Tuning a minibinder against an ArnR1-like winged helix-turn-helix protein

The starting design is a three-helix minibinder of 63 residues, modelled with its second and third helices lying against the target, an ArnR1-like winged helix-turn-helix domain-containing protein.

Starting design: MTEKEKAYELLKTFEERAKAMGSDKLEEYGDNIEAIAELIDGGDADEDYRELMEILRAVIKAI

Target sequence (possibly one domain of the protein): MTRRDRLEIIYDILSIIRKHGNSILPTPLLRFSNLSTQNFNRYMDELVKKGLVREIQDESGRRYYSLTDKGFRFLEKYQKIREFIEEFGL

This is the structural model for those sequences.
């Protein structure tokens, strides 16, 4: 069983949000994240508090997650690091 | 030294290694060096600095 480090988990969550048109409901995000509900909620609370993710309510009243500009910048920085890791077979 | 300071020192070591390999290599790794520096600058948890240092140690060993 593979354990992800904290920055990697954050990167995965933000990547999922971006891949779904920068708009995803909590249930599918939880499902794609491969996290327990408890850990997922803890990470999402942190990401919203730190301003990487925002909660938005659509016209139907459903709440969804979207990346802020700060969230996009984190993805860009960490993506450069992932390319680095991949280049060296790490 | 703090974990943040240790991470910066290790990044400097990588940068010096890349520079010693030639200007082409320093240019090639420039974006990666900058990205890591920015993550260190904006960081607030020792766990994150340690994670970045593990990456840096592995890359330094590979070059």

Binder helix 2 runs along the target's last helix, passing K77, K80 and I81. Binder residues F14, Y29, I36, V59, A62 and I63 gather around two target phenylalanines, F84 and F88. Near the start of helix 3, binder D48 forms a salt bridge with target R6, while binder E51 and L52 rest against target L7.

All structures and effects described here come from computation, and none has been measured in an experiment. Each mutant is made from the running best and compared with it.

1. What does A58L do in binder helix 3? Result: predicted binding is weaker. The alanine sits against target L90, whereas the larger leucine only grazes it, so extra hydrophobic bulk brings no extra packing here. The starting design remains the running best.

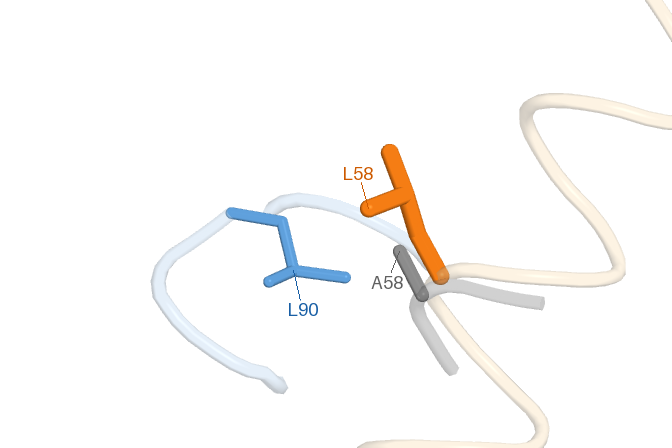
A58L beside target L90, with the old side chain in gray, the new one in orange and the target in blue. Each close-up shows one of several predicted models, with close polar atoms joined by dashes; the text counts only contacts that most of the models share.

2. How does valine fare at the same position, in A58V? Result: this mutant is also predicted to bind worse. Valine keeps the contact with target L90, so the contacts do not explain the loss. Taken together, the two mutants suggest that a small side chain fits best.

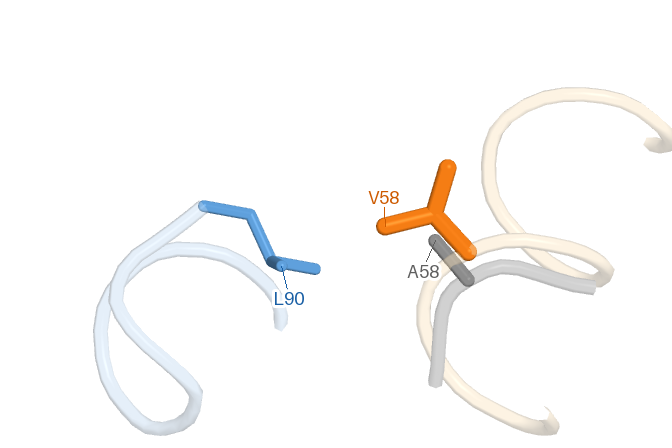
A58V next to target L90.

3. What happens when V59K puts a lysine into helix 3? Result: predicted binding is much weaker. Valine nestles against target F84 and F88, but the mutant cannot be placed reliably on the target. The likely problem is the cost of burying a charge in a hydrophobic cluster.

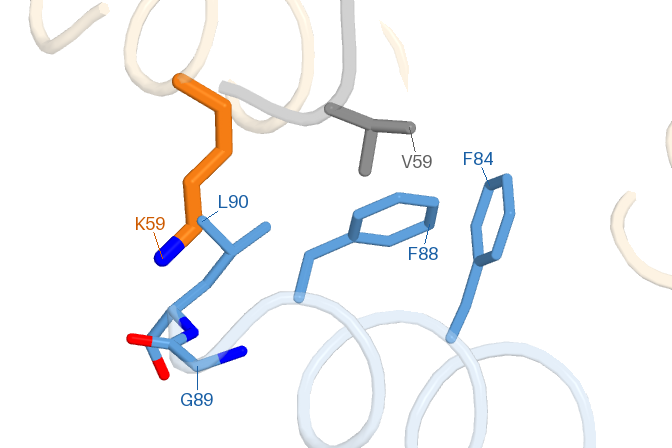
V59K laid onto the earlier design's pose, with target F84, F88 and L90.

4. What is the effect of F14Y in helix 1? Result: it is predicted to diminish binding sharply. The phenylalanine touches target F84, and with tyrosine the binding arrangement becomes uncertain. Tyrosine adds only a hydroxyl, which may find neither room nor a hydrogen-bond partner here.

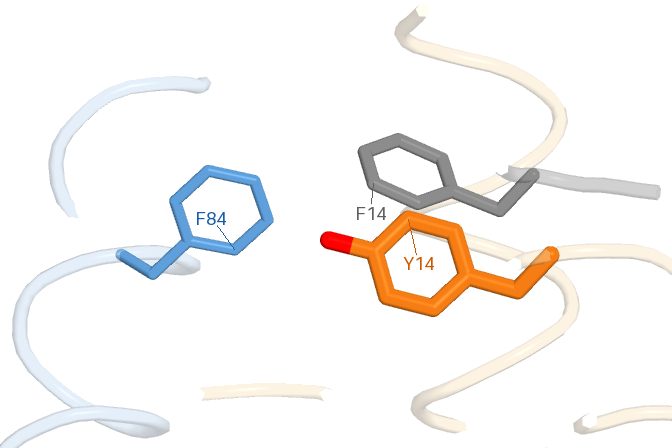
F14Y beside target F84.

5. How does Y29I, in helix 2, compare with the running best? Result: it is predicted to bind far worse. The tyrosine contacts both target F84 and F88, while the mutant has no dependable placement. A shorter, branched side chain probably cannot replace the broad face of the ring.

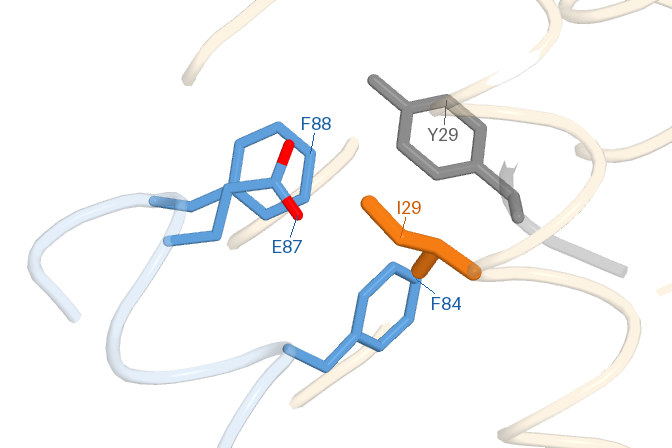
Y29I overlaid on the earlier design's pose, near target F84, E87 and F88.

6. What does E47N change near the start of helix 3? Result: predicted binding is weaker. The glutamate has no consistent target partner, and the asparagine just brushes target D5. Elsewhere, binder E38 gains a salt bridge with target K77, so the contacts leave this decline unexplained.

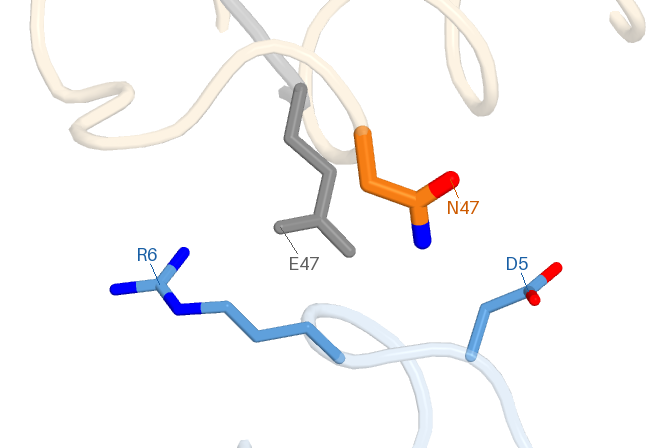
E47N with target D5 and R6.

7. How does the interface respond to I55K in helix 3? Result: the substitution is predicted to diminish binding. Isoleucine meets target I81 and I85, and the lysine's contacts cannot be assigned with confidence. As at binder position 59, a charge seems poorly suited to nonpolar neighbors.

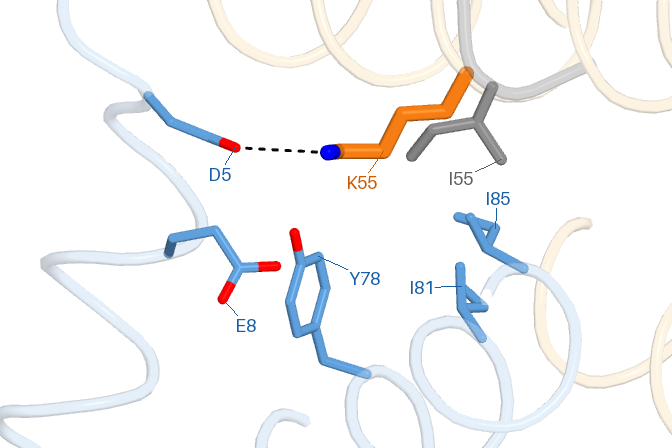
I55K among target D5, E8, Y78, I81 and I85.

8. What follows from N32D in helix 2? Result: the mutant is predicted to bind worse. Asparagine hydrogen-bonds to the backbone of target K80 and leans on target F84, whereas the aspartate version has no well-defined fit. Aspartate is similar in size, but it is charged and lacks the amide's hydrogen-bond donor, either of which could matter.

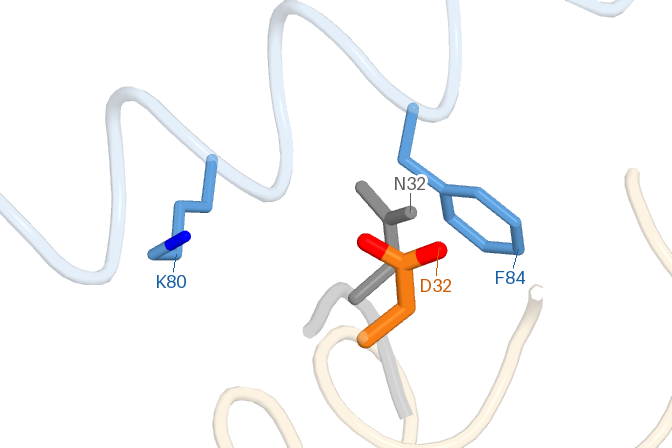
N32D beside target K80 and F84.

9. What do E28Q in helix 2 and D48P in helix 3 do together? Result: predicted binding is far weaker. In the running best, binder E28 lies near the like-charged target E87, and binder D48 pairs with target R6 while touching target L7. The mutant yields no trustworthy complex. Proline cannot form that salt bridge and may distort the helix, but neither substitution is tested alone.

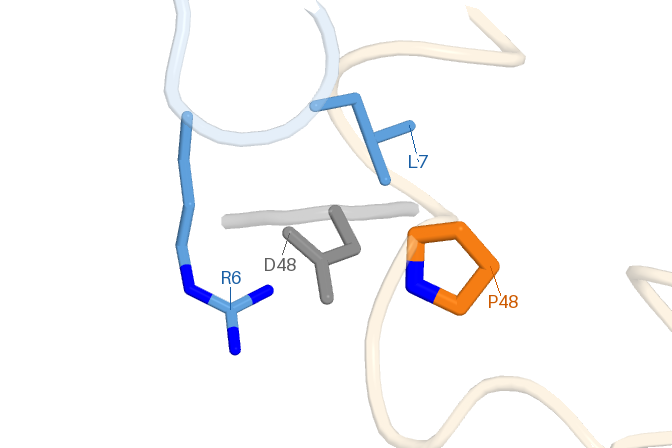
D48P with target R6 and L7.

10. What comes of removing a charge from helix 3 with E51Q? Result: predicted binding is essentially unchanged. Glutamine ends the like-charge pairing with target D5 and gains a hydrogen bond to target Y78. It keeps the hydrogen bond to the target backbone at L7 but loses the one at E8, so gains and losses may cancel. The starting design is still the running best.

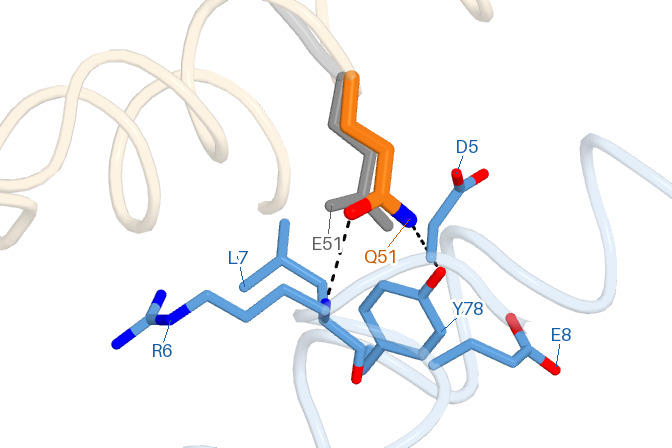
E51Q among target D5, R6, L7, E8 and Y78.

11. How does a longer amide behave in helix 2, with N32Q? Result: it is predicted to boost binding. Glutamine keeps the contact with target F84 and lies against target K80, in place of asparagine's hydrogen bond to that residue's backbone. Neighboring binder D31 also gains a salt bridge with target K80. Given the aspartate outcome, a neutral side chain with more reach appears to suit this spot. N32Q is carried forward.

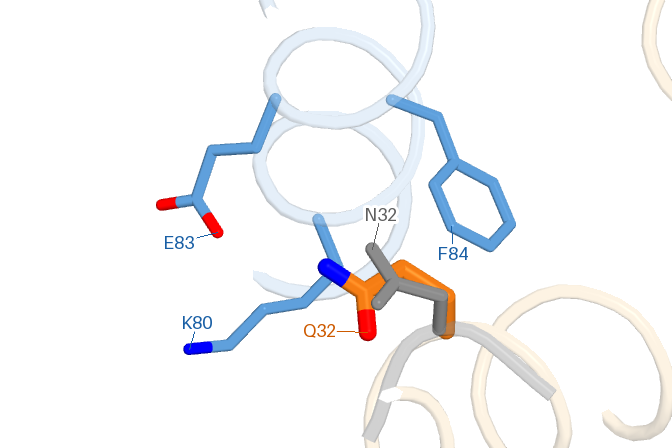
N32Q beside target K80, E83 and F84.

12. What does one extra carbon do in V59I? Result: predicted binding is weaker. Valine reaches both target F84 and F88, but here isoleucine touches only F84. Binder D31 and Q32 also lose their contacts with target K80, including the salt bridge. The added bulk may disturb a close fit, and valine stays.

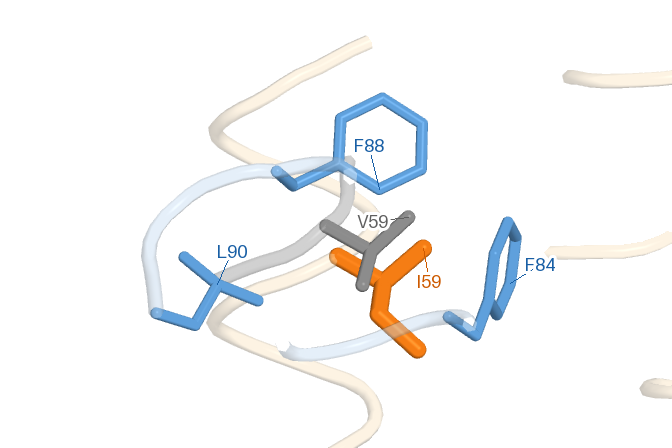
V59I with target F84, F88 and L90.

13. What happens with E38D in helix 2 plus A62K in helix 3? Result: the mutant is predicted to bind better. Binder position 38 touches target K77 with either acid. The new lysine retains alanine's contact with target F88, hydrogen-bonds to that residue's backbone and extends to target L90, plausibly using both its hydrocarbon stem and its charged tip. Binder Q32 also gains a hydrogen bond to the backbone of target K80. The credit cannot be divided between the substitutions, and both enter the running best.

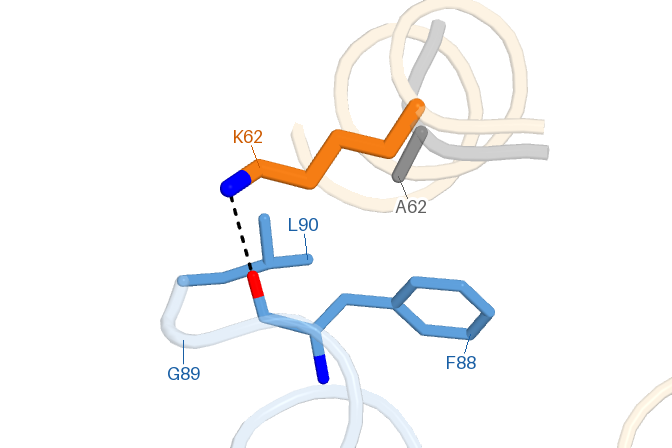
A62K near target F88, G89 and L90.

14. What does A45N do in the loop before helix 3? Result: predicted binding is stronger. Alanine scarcely reaches target R6, while asparagine settles against it. The longer polar side chain probably adds useful contact with an arginine that binder D48 already engages. A45N joins the running best.

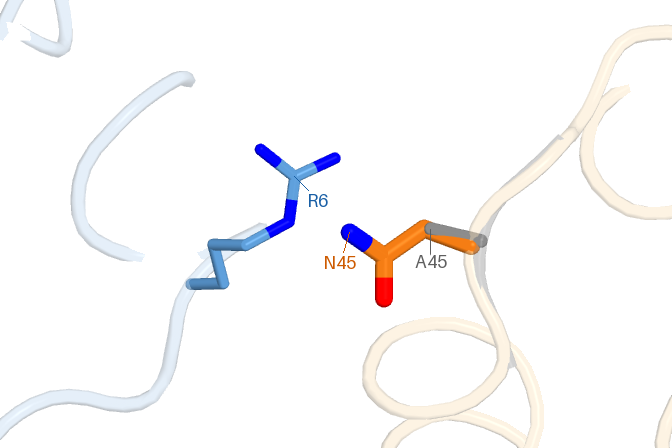
A45N next to target R6.

15. How does Y29H fare when combined with V59I? Result: predicted binding is much weaker. Both positions still contact target F84 and F88, and the histidine adds a hydrogen bond to target E87. Binder L39 and I55 gain contacts with target I81 and I85, respectively, while binder Q32 loses its hydrogen bond to target K80. These shifts do not readily explain so large a drop. V59I is unfavorable alone in an earlier design, so the histidine's share is uncertain, and neither is kept.

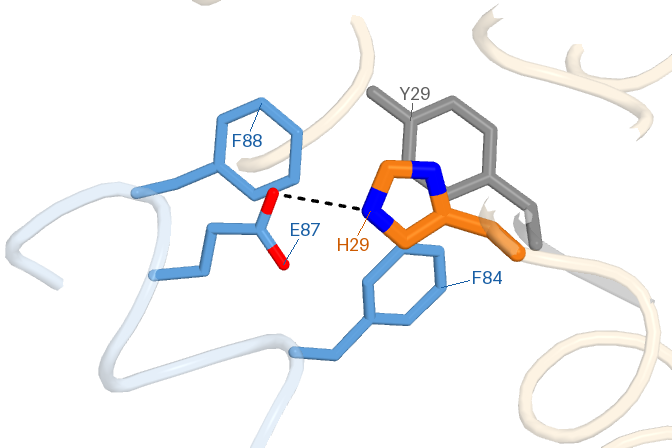
Y29H, from the mutant that also carries V59I, with target F84, E87 and F88.

16. What about Y29H paired with I36L, also in helix 2? Result: this pair is predicted to bind far worse and is not kept. Histidine preserves the contacts with target F84 and F88, and leucine those with target I81 and F84, though binder Q32 again loses its hydrogen bond. The two large drops share Y29H, hinting that its smaller, more polar ring is a poor replacement for tyrosine, but no mutant isolates it.

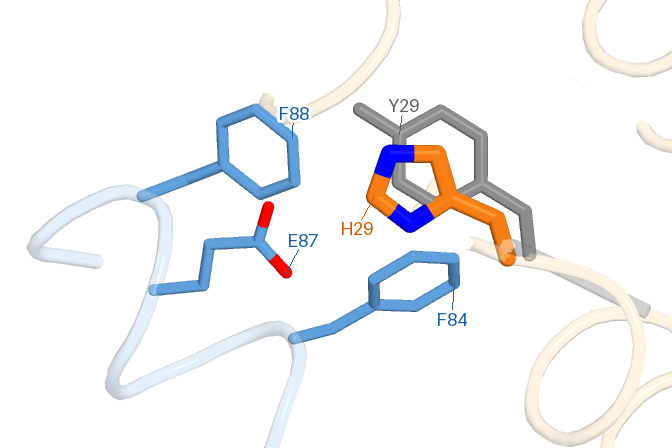
Y29H, from the mutant that also carries I36L, with target F84, E87 and F88.

The best design overall is mutant 14, which carries N32Q, E38D, A45N and A62K. It is predicted to bind far better than the starting design, and its interface is modelled with confidence.

Final design: MTEKEKAYELLKTFEERAKAMGSDKLEEYGDQIEAIADLIDGGDNDEDYRELMEILRAVIKKI

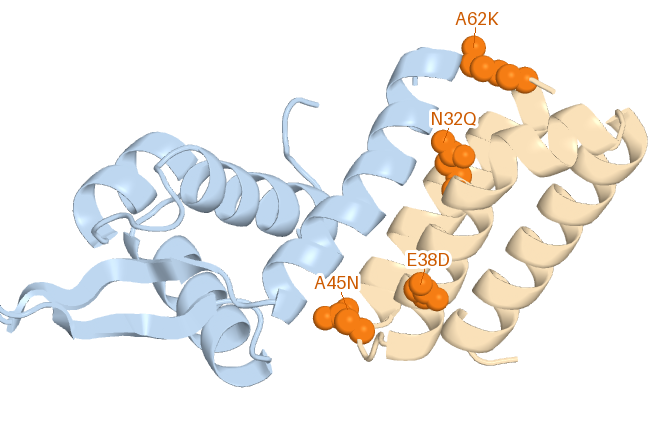
The whole final complex, with the target in pale blue, the binder in pale orange and the side chains that differ from the start as orange spheres.

For this target, the predictions favor a closely fitted hydrophobic cluster around target I81, F84, F88 and L90. On the binder, that means phenylalanine at 14, tyrosine at 29, isoleucine at 55, a small alanine at 58 and valine at 59, with I36 also lining the patch.

Around that cluster, they favor polar partners for the target's positive charges. In the final model, binder D31 and Q32 engage target K80, binder D38 and D44 form salt bridges with target K77 and K50, respectively, and binder N45 and D48 meet target R6. Binder K62, favored together with D38, still touches target F88 and L90, although its backbone hydrogen bond does not persist.

The predictions argue against lysine at binder positions 55 and 59, extra bulk at 58 or 59, a hydroxyl at 14, isoleucine at 29, aspartate at 32 and asparagine at 47. Histidine at 29 and proline at 48 also look risky, though that evidence comes only from paired substitutions.